Mutating an antibody Fv against a Bacteroidota stress responsive protein

The target is a stress responsive protein from Bacteroidota, possibly a single domain of it: MIRHIVMFKLKQEYSAEEKAKYAAEIKEKLVMLPAKIPVIKKYEVGLDVLQTDRSYDIVLIAEFEDIKALDKYTVHPDHQEAVVLIRKHRNEIAVLDYKF

The starting Fv, with each chain numbered sequentially: VH: EVQLQESGPSLVKPSQTLSLTCSVTGDSSNSYYWSWIRKFPGNKLEYMGYILYSGLAVYHPSLKSRISITRDTSKNQHYLQLSSVTTEDTATYYCANDQGDYWGEGTLVTVSA VL: DIVLTQSPATLSVTPGDSVSLSCRASQSTKSYLHWYQQKSHESPRLLIKYNNELNSGIPSRFSGSGSGTDFTLSINSVETEDFGMYFCQQDSGFPYTFGGGTKLEIK

The predicted pose of the binder on its target:
């Protein structure tokens, strides 16, 4: 099994209202993916609640059977559509992928 | 803030493999993927494909049988290989970041006997 | 593939004129449509991202408008450094594609 963890920090120039709006839009786009992408075993999207200087804004936690399944997810058209939306609004991205 | 620079041979013979390097310097931590784009004589641009941070590459369908994009994370470089080239592959080749706001200077590759 | 059709192919203008360049998509790009400038012997320069967002460092005489399948790049009062090629590009659906370009040249 592979656990895929991604965190996004939204653009610094966004107001708190803009960050909340765009984070909700990104979350809505992401949570629709498990129904469209069969290789997803588990899928969780969380929004940060503390909003400190060290905080990221959005986290994705997903599970895949192996790296080949993760690759299928990564190149899937519906996932690529979400990536384009995220790229528009994010300033930073952090990624961790591990076996368990 | 990143800087990109293409390098490689400027002349390649038909049927050979075109091989280019993109060297990335500066803060690349916010880049999700790196792209290869080429510009033909006559100002036509083609998005050839990209390589993700994970090393997974995605290719334009028309090139899939003869293109390879790879990377060396220790050198902060990614590579384009295009096999079985013809004179129609003569173009200026660019690498770029995912946002499209940073491009290399481009390198002209001429395919000629 | 999403085909981007740019018109006109060439615009001949005098510095100080205002111009509009057209980009039409074969299907909706959902505003994931970007504009680039490329001068001779230079790399493409991102002008407008996401239809109407001015990229950092780009003069305000450039603007983008449109929606869905029809997009316009406007240049208010063309300056001598603006002559060159202009391309639209979409990344709403892979393969990502460029338009055929519009050449802006001095009259």
């Amino acid at each position: 099994m592979i656990r895929h963890i991604v965190m996004f920090k939204l653009k610094q120039e966004y107001s708190a209202e803009e960050k909340a709006k765009y984070a909700a839009e990104i979350k809505e786009k992401l949570v629709m993916l498990p129904a469209k992408i069969p290789v997803i075993k588990k899928y969780e999207v969380g929004l940060d609640v503390l909003q400190t200087d060290r905080s990221y804004d959005i986290v994705l936690i997903a599970e895949f059977e192996d790296i080949k399944a993760l690759d299928k997810y990564t190149v899937h058209p519906d996932h690529q559509e979400a990536v384009v939306l995220i790229r528009k609004h994010r300033n930073e991205i952090a990624v961790l992928d591990y076996k368990f | 803030e990143v800087q990109l620079q293409e390098s490689g041979p400027s002349l390649v013979k038909p049927s050979q493999t075109l091989s280019l390097t993109c060297s990335v310097t500066g803060d690349s931590s916010n880049s999700y993927y790196w792209s290869w784009i080429r510009k033909f004589p006559g100002n036509k641009l083609e998005y050839m494909g990209y390589i993700l941070y994970s090393g997974l590459a995605v290719y334009h369908p028309s090139l899939k049988s003869r293109i390879s994009i790879t990377r060396d994370t220790s050198k902060n470089q990614h590579y384009l290989q295009l096999s079985s080239v013809t004179t129609e592959d003569t173009a200026t080749y660019y690498c770029a970041n995912d946002q499209g706001d940073y491009w290399g200077e481009g390198t002209l590759v001429t395919v000629s006997a | 593939d999403i085909v981007l059709t740019q018109s006109p192919a060439t615009l001949s203008v005098t510095p100080g004129d205002s111009v509009s360049l057209s980009c039409r998509a074969s299907q909706s790009t959902k505003s994931y449509l970007h504009w680039y400038q490329q001068k001779s012997h230079e790399s493409p320069r991102l002008l407008i991202k996401y239809n109407n967002e001015l990229n950092s460092g780009i003069p305000s005489r450039f603007s983008g408008s449109g929606s869905g399948t029809d997009f316009t790049l406007s240049i208010n009062s063309v300056e001598t450094e603006d002559f060159g090629m202009y391309f639209c590009q979409q990344d709403s659906g892979f393969p990502y594609t460029f338009g055929g370009g519009t050449k802006l040249e001095i009259k």

All structures and binding outcomes here are computational predictions, and none has been measured.

Q: VH Y33 hydrogen-bonds to target R87. What happens when the mutation Y33W enlarges its ring?

A: Predicted stability stays about the same, so the starting design remains the parent, the design each new mutant is built on and compared with. The tryptophan gives up the hydrogen bond and rests against target V83 and R87. The added packing may make up for the lost polar contact.

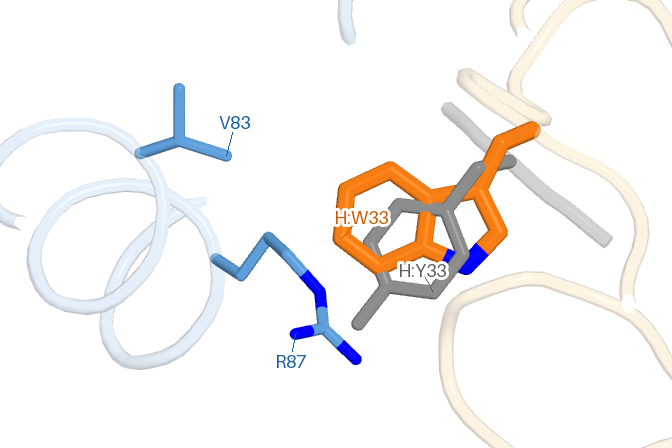
VH Y33W beside target V83 and R87, with the old side chain in gray, the new one in orange and target residues in blue. Only one of the repeated predictions is pictured each time, with dashes for its possible hydrogen bonds; the description keeps to bonds found in a majority of the models.

Q: VH L52, in CDR-H2, sits against T74 on a target helix. How does an aromatic ring fare there, in L52F?

A: The mutation is predicted to stabilize the complex, and this mutant becomes the parent. Phenylalanine keeps the contact with target T74, while elsewhere VL Y50 gains a hydrogen bond to target R87. A broad, flat ring probably covers this stretch of helix better than leucine does.

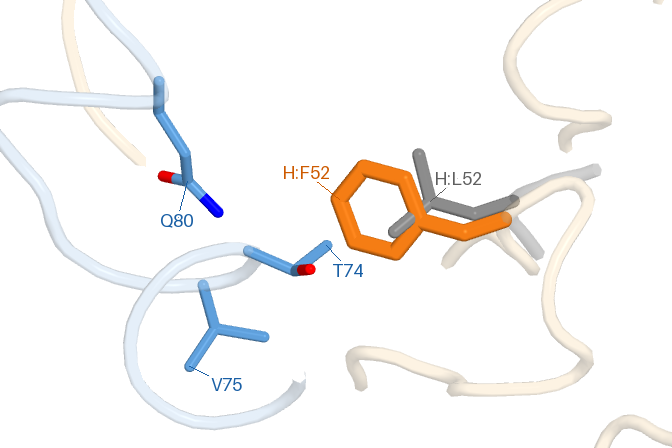
VH L52F with target T74, V75 and Q80.

Q: The new VH F52 leans on target T74. What does adding a hydroxyl with F52Y do?

A: It makes little difference to predicted stability, and the parent keeps phenylalanine. Tyrosine touches the same threonine, though the bond from VL Y50 to target R87 disappears. The hydroxyl finds no partner on the target, which suggests that the ring is the useful part.

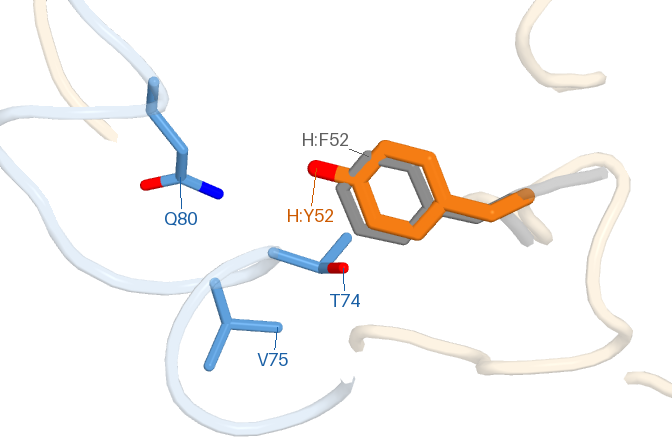
VH F52Y with target T74, V75 and Q80.

Q: In CDR-L3, VL D91 forms a salt bridge with target R87. What if D91F makes this position hydrophobic?

A: This is predicted to destabilize the complex. The phenylalanine reaches target V84, but target R87 loses the salt bridge, its packing with VH Q99 and its hydrogen bond from VL Y50. A hydrophobic contact seems a poor trade for a negative charge beside that arginine.

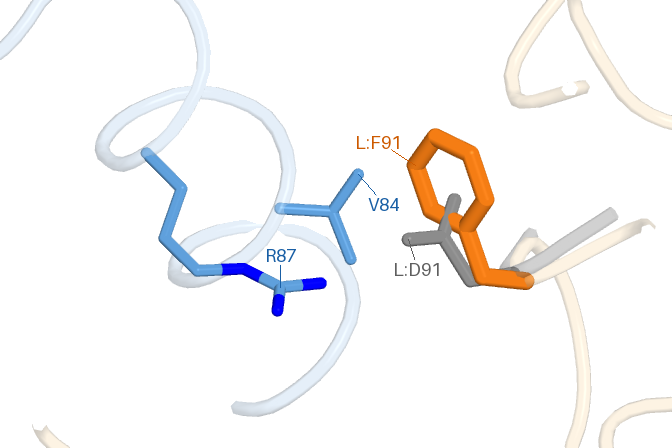
VL D91F next to target V84 and R87.

Q: VL Y32, in CDR-L1, lies against target V84. How does the complex respond to a flexible, polar glutamine in Y32Q?

A: The prediction is a less stable complex. Glutamine still meets target V84, and the bond between VL Y50 and target R87 is lost. That bond also vanishes in VH F52Y at no clear cost, so the likelier cause is that a slim amide covers the valine less well than a ring.

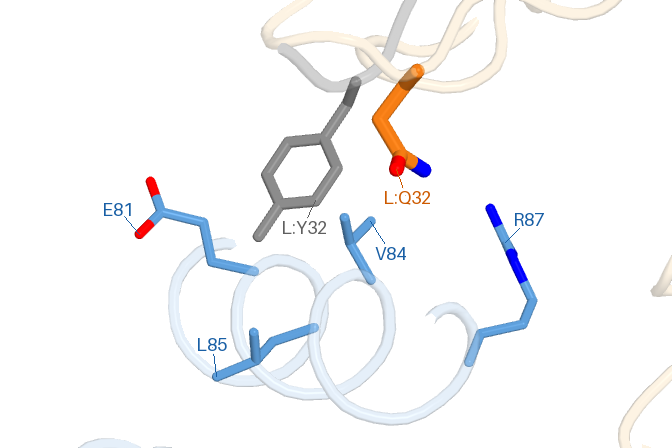
VL Y32Q among target E81, V84, L85 and R87.

Q: In the parent, VH Y53 reaches from CDR-H2 to a target strand, touching V95 and hydrogen-bonding to D97 there. What does Y53L do?

A: It is predicted to destabilize the complex greatly. Leucine makes no lasting contact with the target, and the hydrogen bonds from VH N30 to the backbone of target I93 and from VL Y50 to target R87 also go. Leucine lacks a hydroxyl and is probably too short to reach the strand.

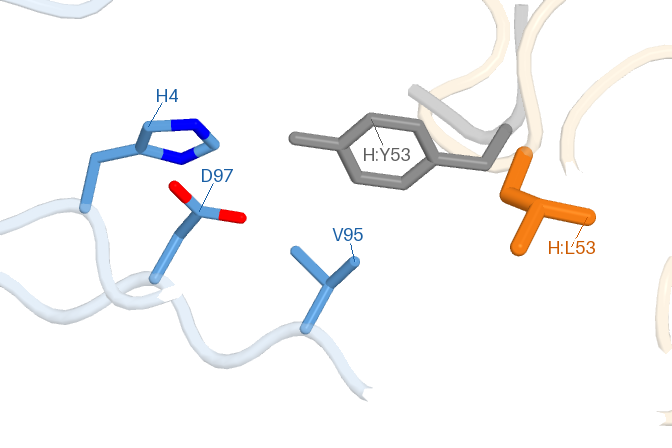
VH Y53L with target H4, V95 and D97.

Q: Back at VL Y32, which contacts target V84, what comes of the smaller ring in Y32H?

A: Histidine, too, is predicted to destabilize the complex. Like glutamine, it stays in touch with target V84 while the bond from VL Y50 to target R87 drops out. A ring alone appears insufficient, and the valine may need tyrosine's larger, more hydrophobic face.

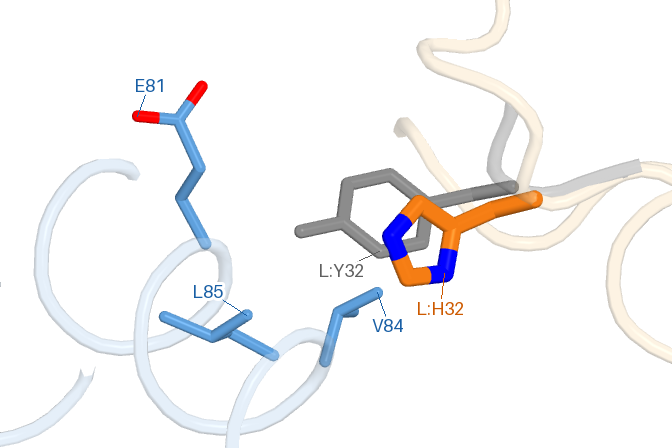
VL Y32H near target E81, V84 and L85.

Q: VL D91 pairs its charge with target R87. How does D91H, which offers a polar ring, compare?

A: A large destabilization is predicted. The histidine hydrogen-bonds to target R87 and lies against it, but the salt bridge is gone, as is that arginine's bond from VL Y50. Together with D91F, this points to the negative charge as what matters. The contacts do not explain why histidine fares worse than phenylalanine.

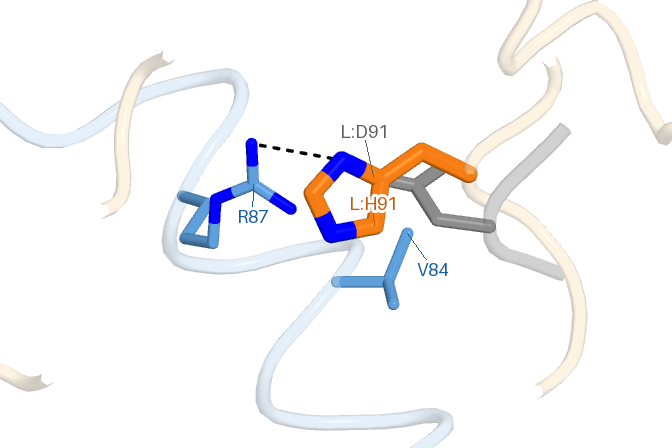
VL D91H next to target V84 and R87.

Q: VH L56, in CDR-H2, touches target D71, T74 and V75. What is the effect of the bulkier L56Y?

A: The mutant is predicted to form a less stable complex. Tyrosine keeps target D71 and V75 but loses T74, and VH V58 comes into contact with target V75. The ring may be too large to let this part of the loop settle against the helix.

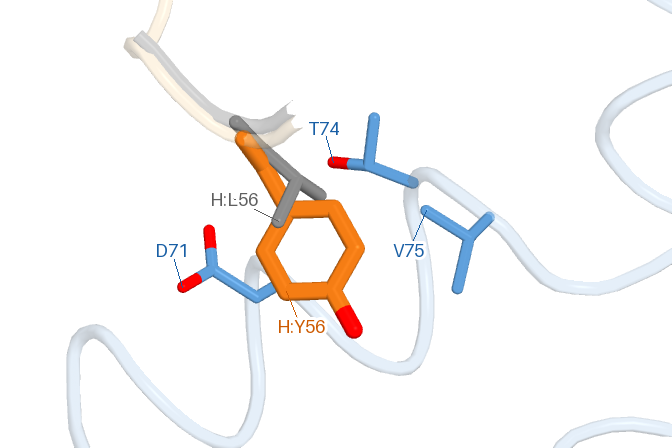
VH L56Y with target D71, T74 and V75.

Q: In CDR-H3, VH Q99 rests on target R87 and hydrogen-bonds to its backbone. What does Q99W change?

A: Predicted stability is essentially unchanged, so the parent keeps glutamine. Tryptophan preserves those interactions and adds contact with target R90, and VH V58 meets target V75. However, VL Y50 loses its hydrogen bonds to target R87 and the K88 backbone, so gains and losses may cancel.

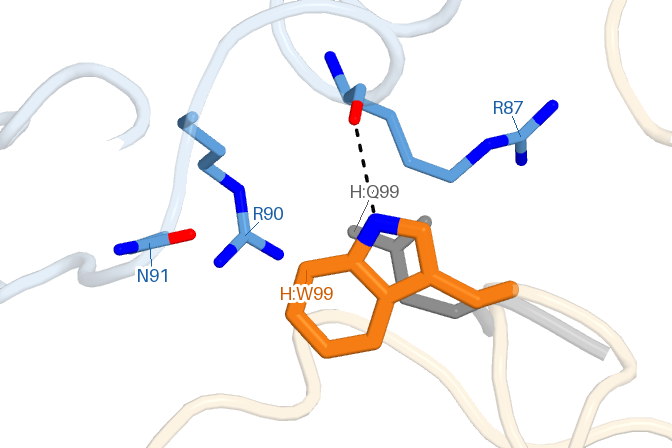
VH Q99W beside target R87, R90 and N91.

Q: VL Y50, in CDR-L2, lies along target K88 and hydrogen-bonds to its backbone and to target R87. What happens with Y50P?

A: Proline is predicted to destabilize the complex severely. It only grazes target K88, which now contacts VL Y32 and VL N51. VH Q99 loses its bond to the target R87 backbone, and VL E53 ends up near the like charge of target E13. Since VH Q99W tolerates losing this tyrosine's hydrogen bonds, the damage more likely comes from the missing ring or from proline reshaping the loop.

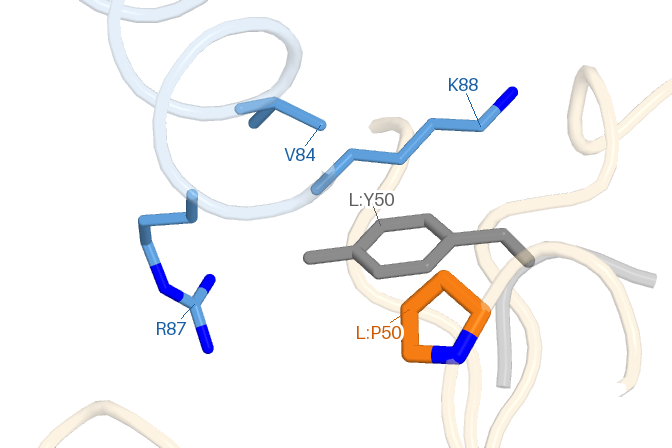
VL Y50P with target V84, R87 and K88.

Q: On the other chain, VH Y50 in CDR-H2 hydrogen-bonds to target Q80. How does a positive side chain do there, in Y50R?

A: It is predicted to neither stabilize nor destabilize the complex appreciably, and the tyrosine stays. Arginine also hydrogen-bonds to target Q80. Reaching that glutamine with a polar group seems to matter more here than having a ring.

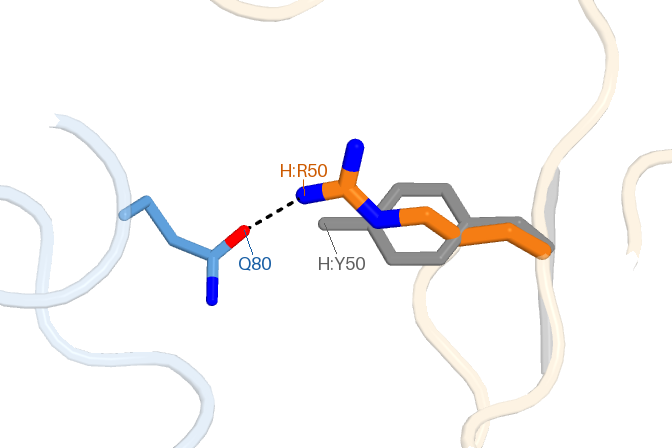
VH Y50R and target Q80.

Q: VL H34, in CDR-L1, makes only glancing contact with target R87. What follows from H34V?

A: The mutation is predicted to destabilize the complex. Valine has no persistent contact with the target, and VL Y50 loses its hydrogen bonds to target R87 and the K88 backbone. The histidine may work indirectly, supporting the binder side chains that surround the arginine.

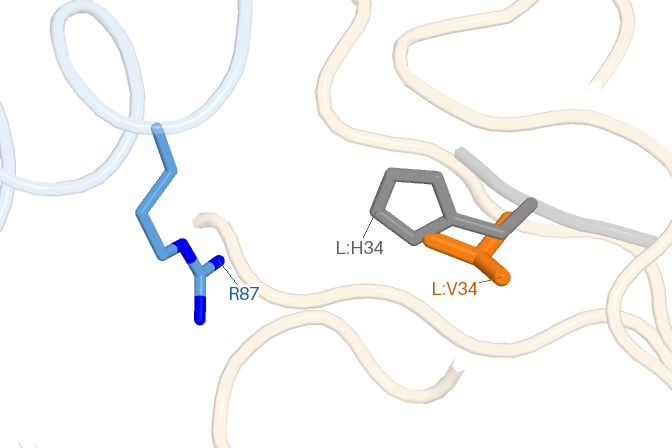
VL H34V and target R87.

Q: The parent still has VL Y32 against target V84. What if Y32K puts a lysine there?

A: The complex is predicted to be far less stable. The mutant cannot be placed reliably on the target, so its contacts are unknown. Losing the tyrosine ring probably hurts, as with glutamine and histidine, and a positive charge in the vicinity of target R87 and K88 may add repulsion.

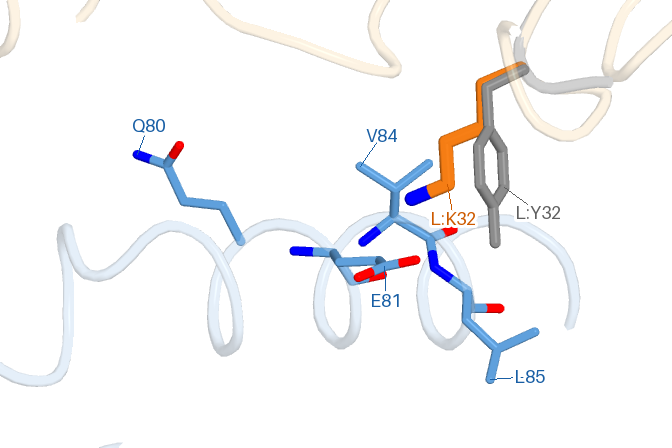
VL Y32K, overlaid on the parent's pose, with target Q80, E81, V84 and L85.

Q: VH S54, in CDR-H2, has no consistent contact with the target. What does the somewhat longer side chain of S54N do?

A: This mutation is predicted to stabilize the complex, making VH L52F/S54N the parent. Asparagine hydrogen-bonds to target T74, which VH L56 no longer touches. New packing also appears between VH Y32 and target V95, VH Y33 and target V83, and VH V58 and target V75. The amide likely spans a gap that serine cannot, and may seat VH more closely.

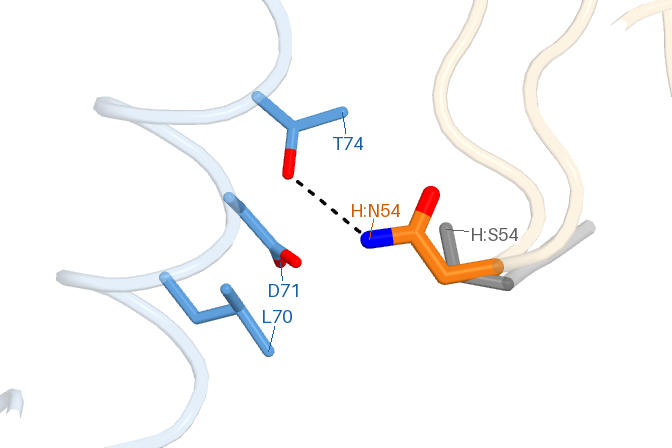
VH S54N with target L70, D71 and T74.

Q: VH L56 now touches target D71 and V75. What happens when L56A trims it to a methyl group?

A: A large stabilization of the complex is predicted, and VH L52F/S54N/L56A becomes the parent. Alanine sits against target D71 and T74 and gives up V75. Given the poorer result for tyrosine, a small side chain plausibly lets the loop approach the helix. Alanine is tried only alongside VH F52 and N54, so its benefit may depend on them.

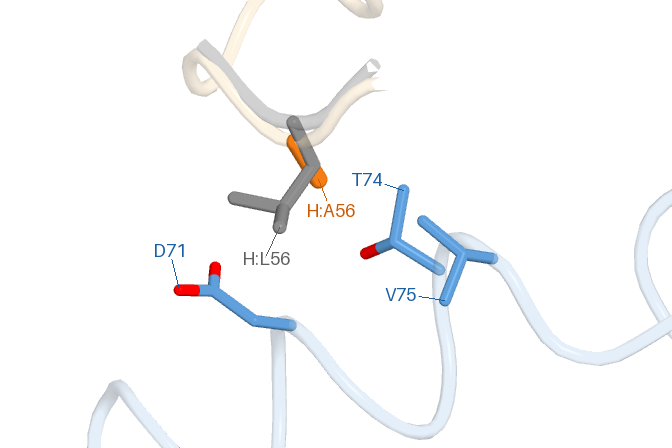
VH L56A with target D71, T74 and V75.

Q: In this parent, VH Y53 hydrogen-bonds to target H4 and D97 and rests on target V95. How does the larger ring of Y53W fare?

A: Tryptophan is predicted to destabilize the complex sharply, so the tyrosine stays. The new ring touches target H4 and V95 but makes no hydrogen bond to the target, and VH Y32 loses contact with target V95. As with leucine, hydrophobic surface apparently cannot replace a well-placed hydroxyl.

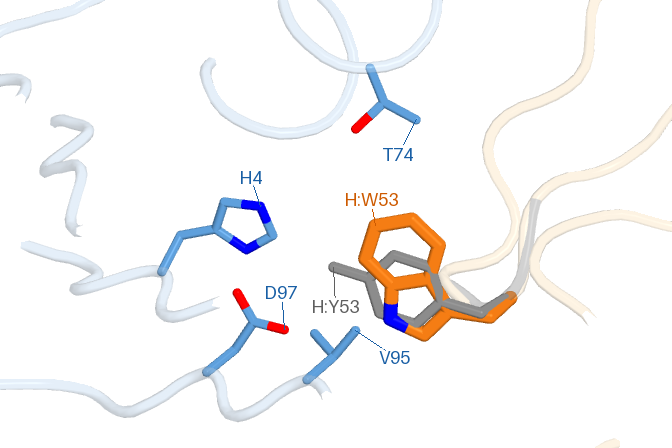
VH Y53W among target H4, T74, V95 and D97.

The best design overall carries VH L52F/S54N/L56A, all in CDR-H2, with VL unchanged, and is predicted to form a far more stable complex than the starting Fv. Its interface is modelled with confidence, and its sequence is: VH: EVQLQESGPSLVKPSQTLSLTCSVTGDSSNSYYWSWIRKFPGNKLEYMGYIFYNGAAVYHPSLKSRISITRDTSKNQHYLQLSSVTTEDTATYYCANDQGDYWGEGTLVTVSA VL: DIVLTQSPATLSVTPGDSVSLSCRASQSTKSYLHWYQQKSHESPRLLIKYNNELNSGIPSRFSGSGSGTDFTLSINSVETEDFGMYFCQQDSGFPYTFGGGTKLEIK

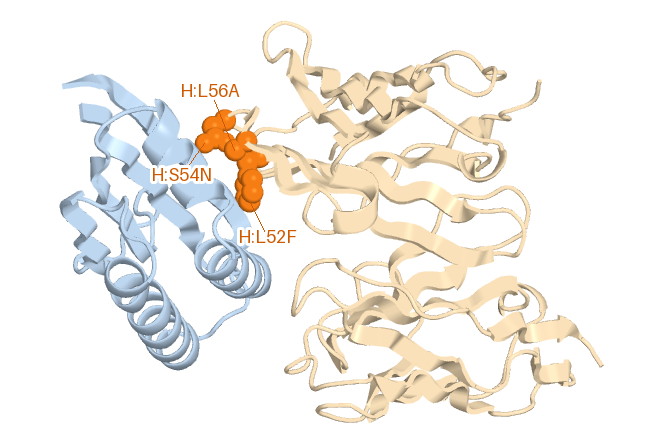
The whole final complex, with the target in pale blue, the binder in pale orange and the side chains that differ from the start as orange spheres.

Against this target, the predictions favor a close fit to the helix around target D71 and T74. That means an aromatic ring at VH 52, a hydrogen-bonding asparagine at VH 54 and a small alanine at VH 56. Between them, VH 53 does best as tyrosine, whose ring meets target V95 while its hydroxyl reaches target H4 and D97.

Around target V84, R87 and K88, they favor a negative charge at VL 91 to pair with the arginine, tyrosines at VL 32 and VL 50 to cover the valine and the lysine, and histidine at VL 34, probably as support. There is more freedom at VH 33 and VH 99, which accept tryptophan, and at VH 50, where arginine keeps the bond to target Q80.

The predictions argue against removing the charge at VL 91, putting smaller polar or positive residues at VL 32, introducing proline at VL 50, adding bulk at VH 56, and swapping the tyrosine at VH 53 for a side chain that cannot make its hydrogen bonds.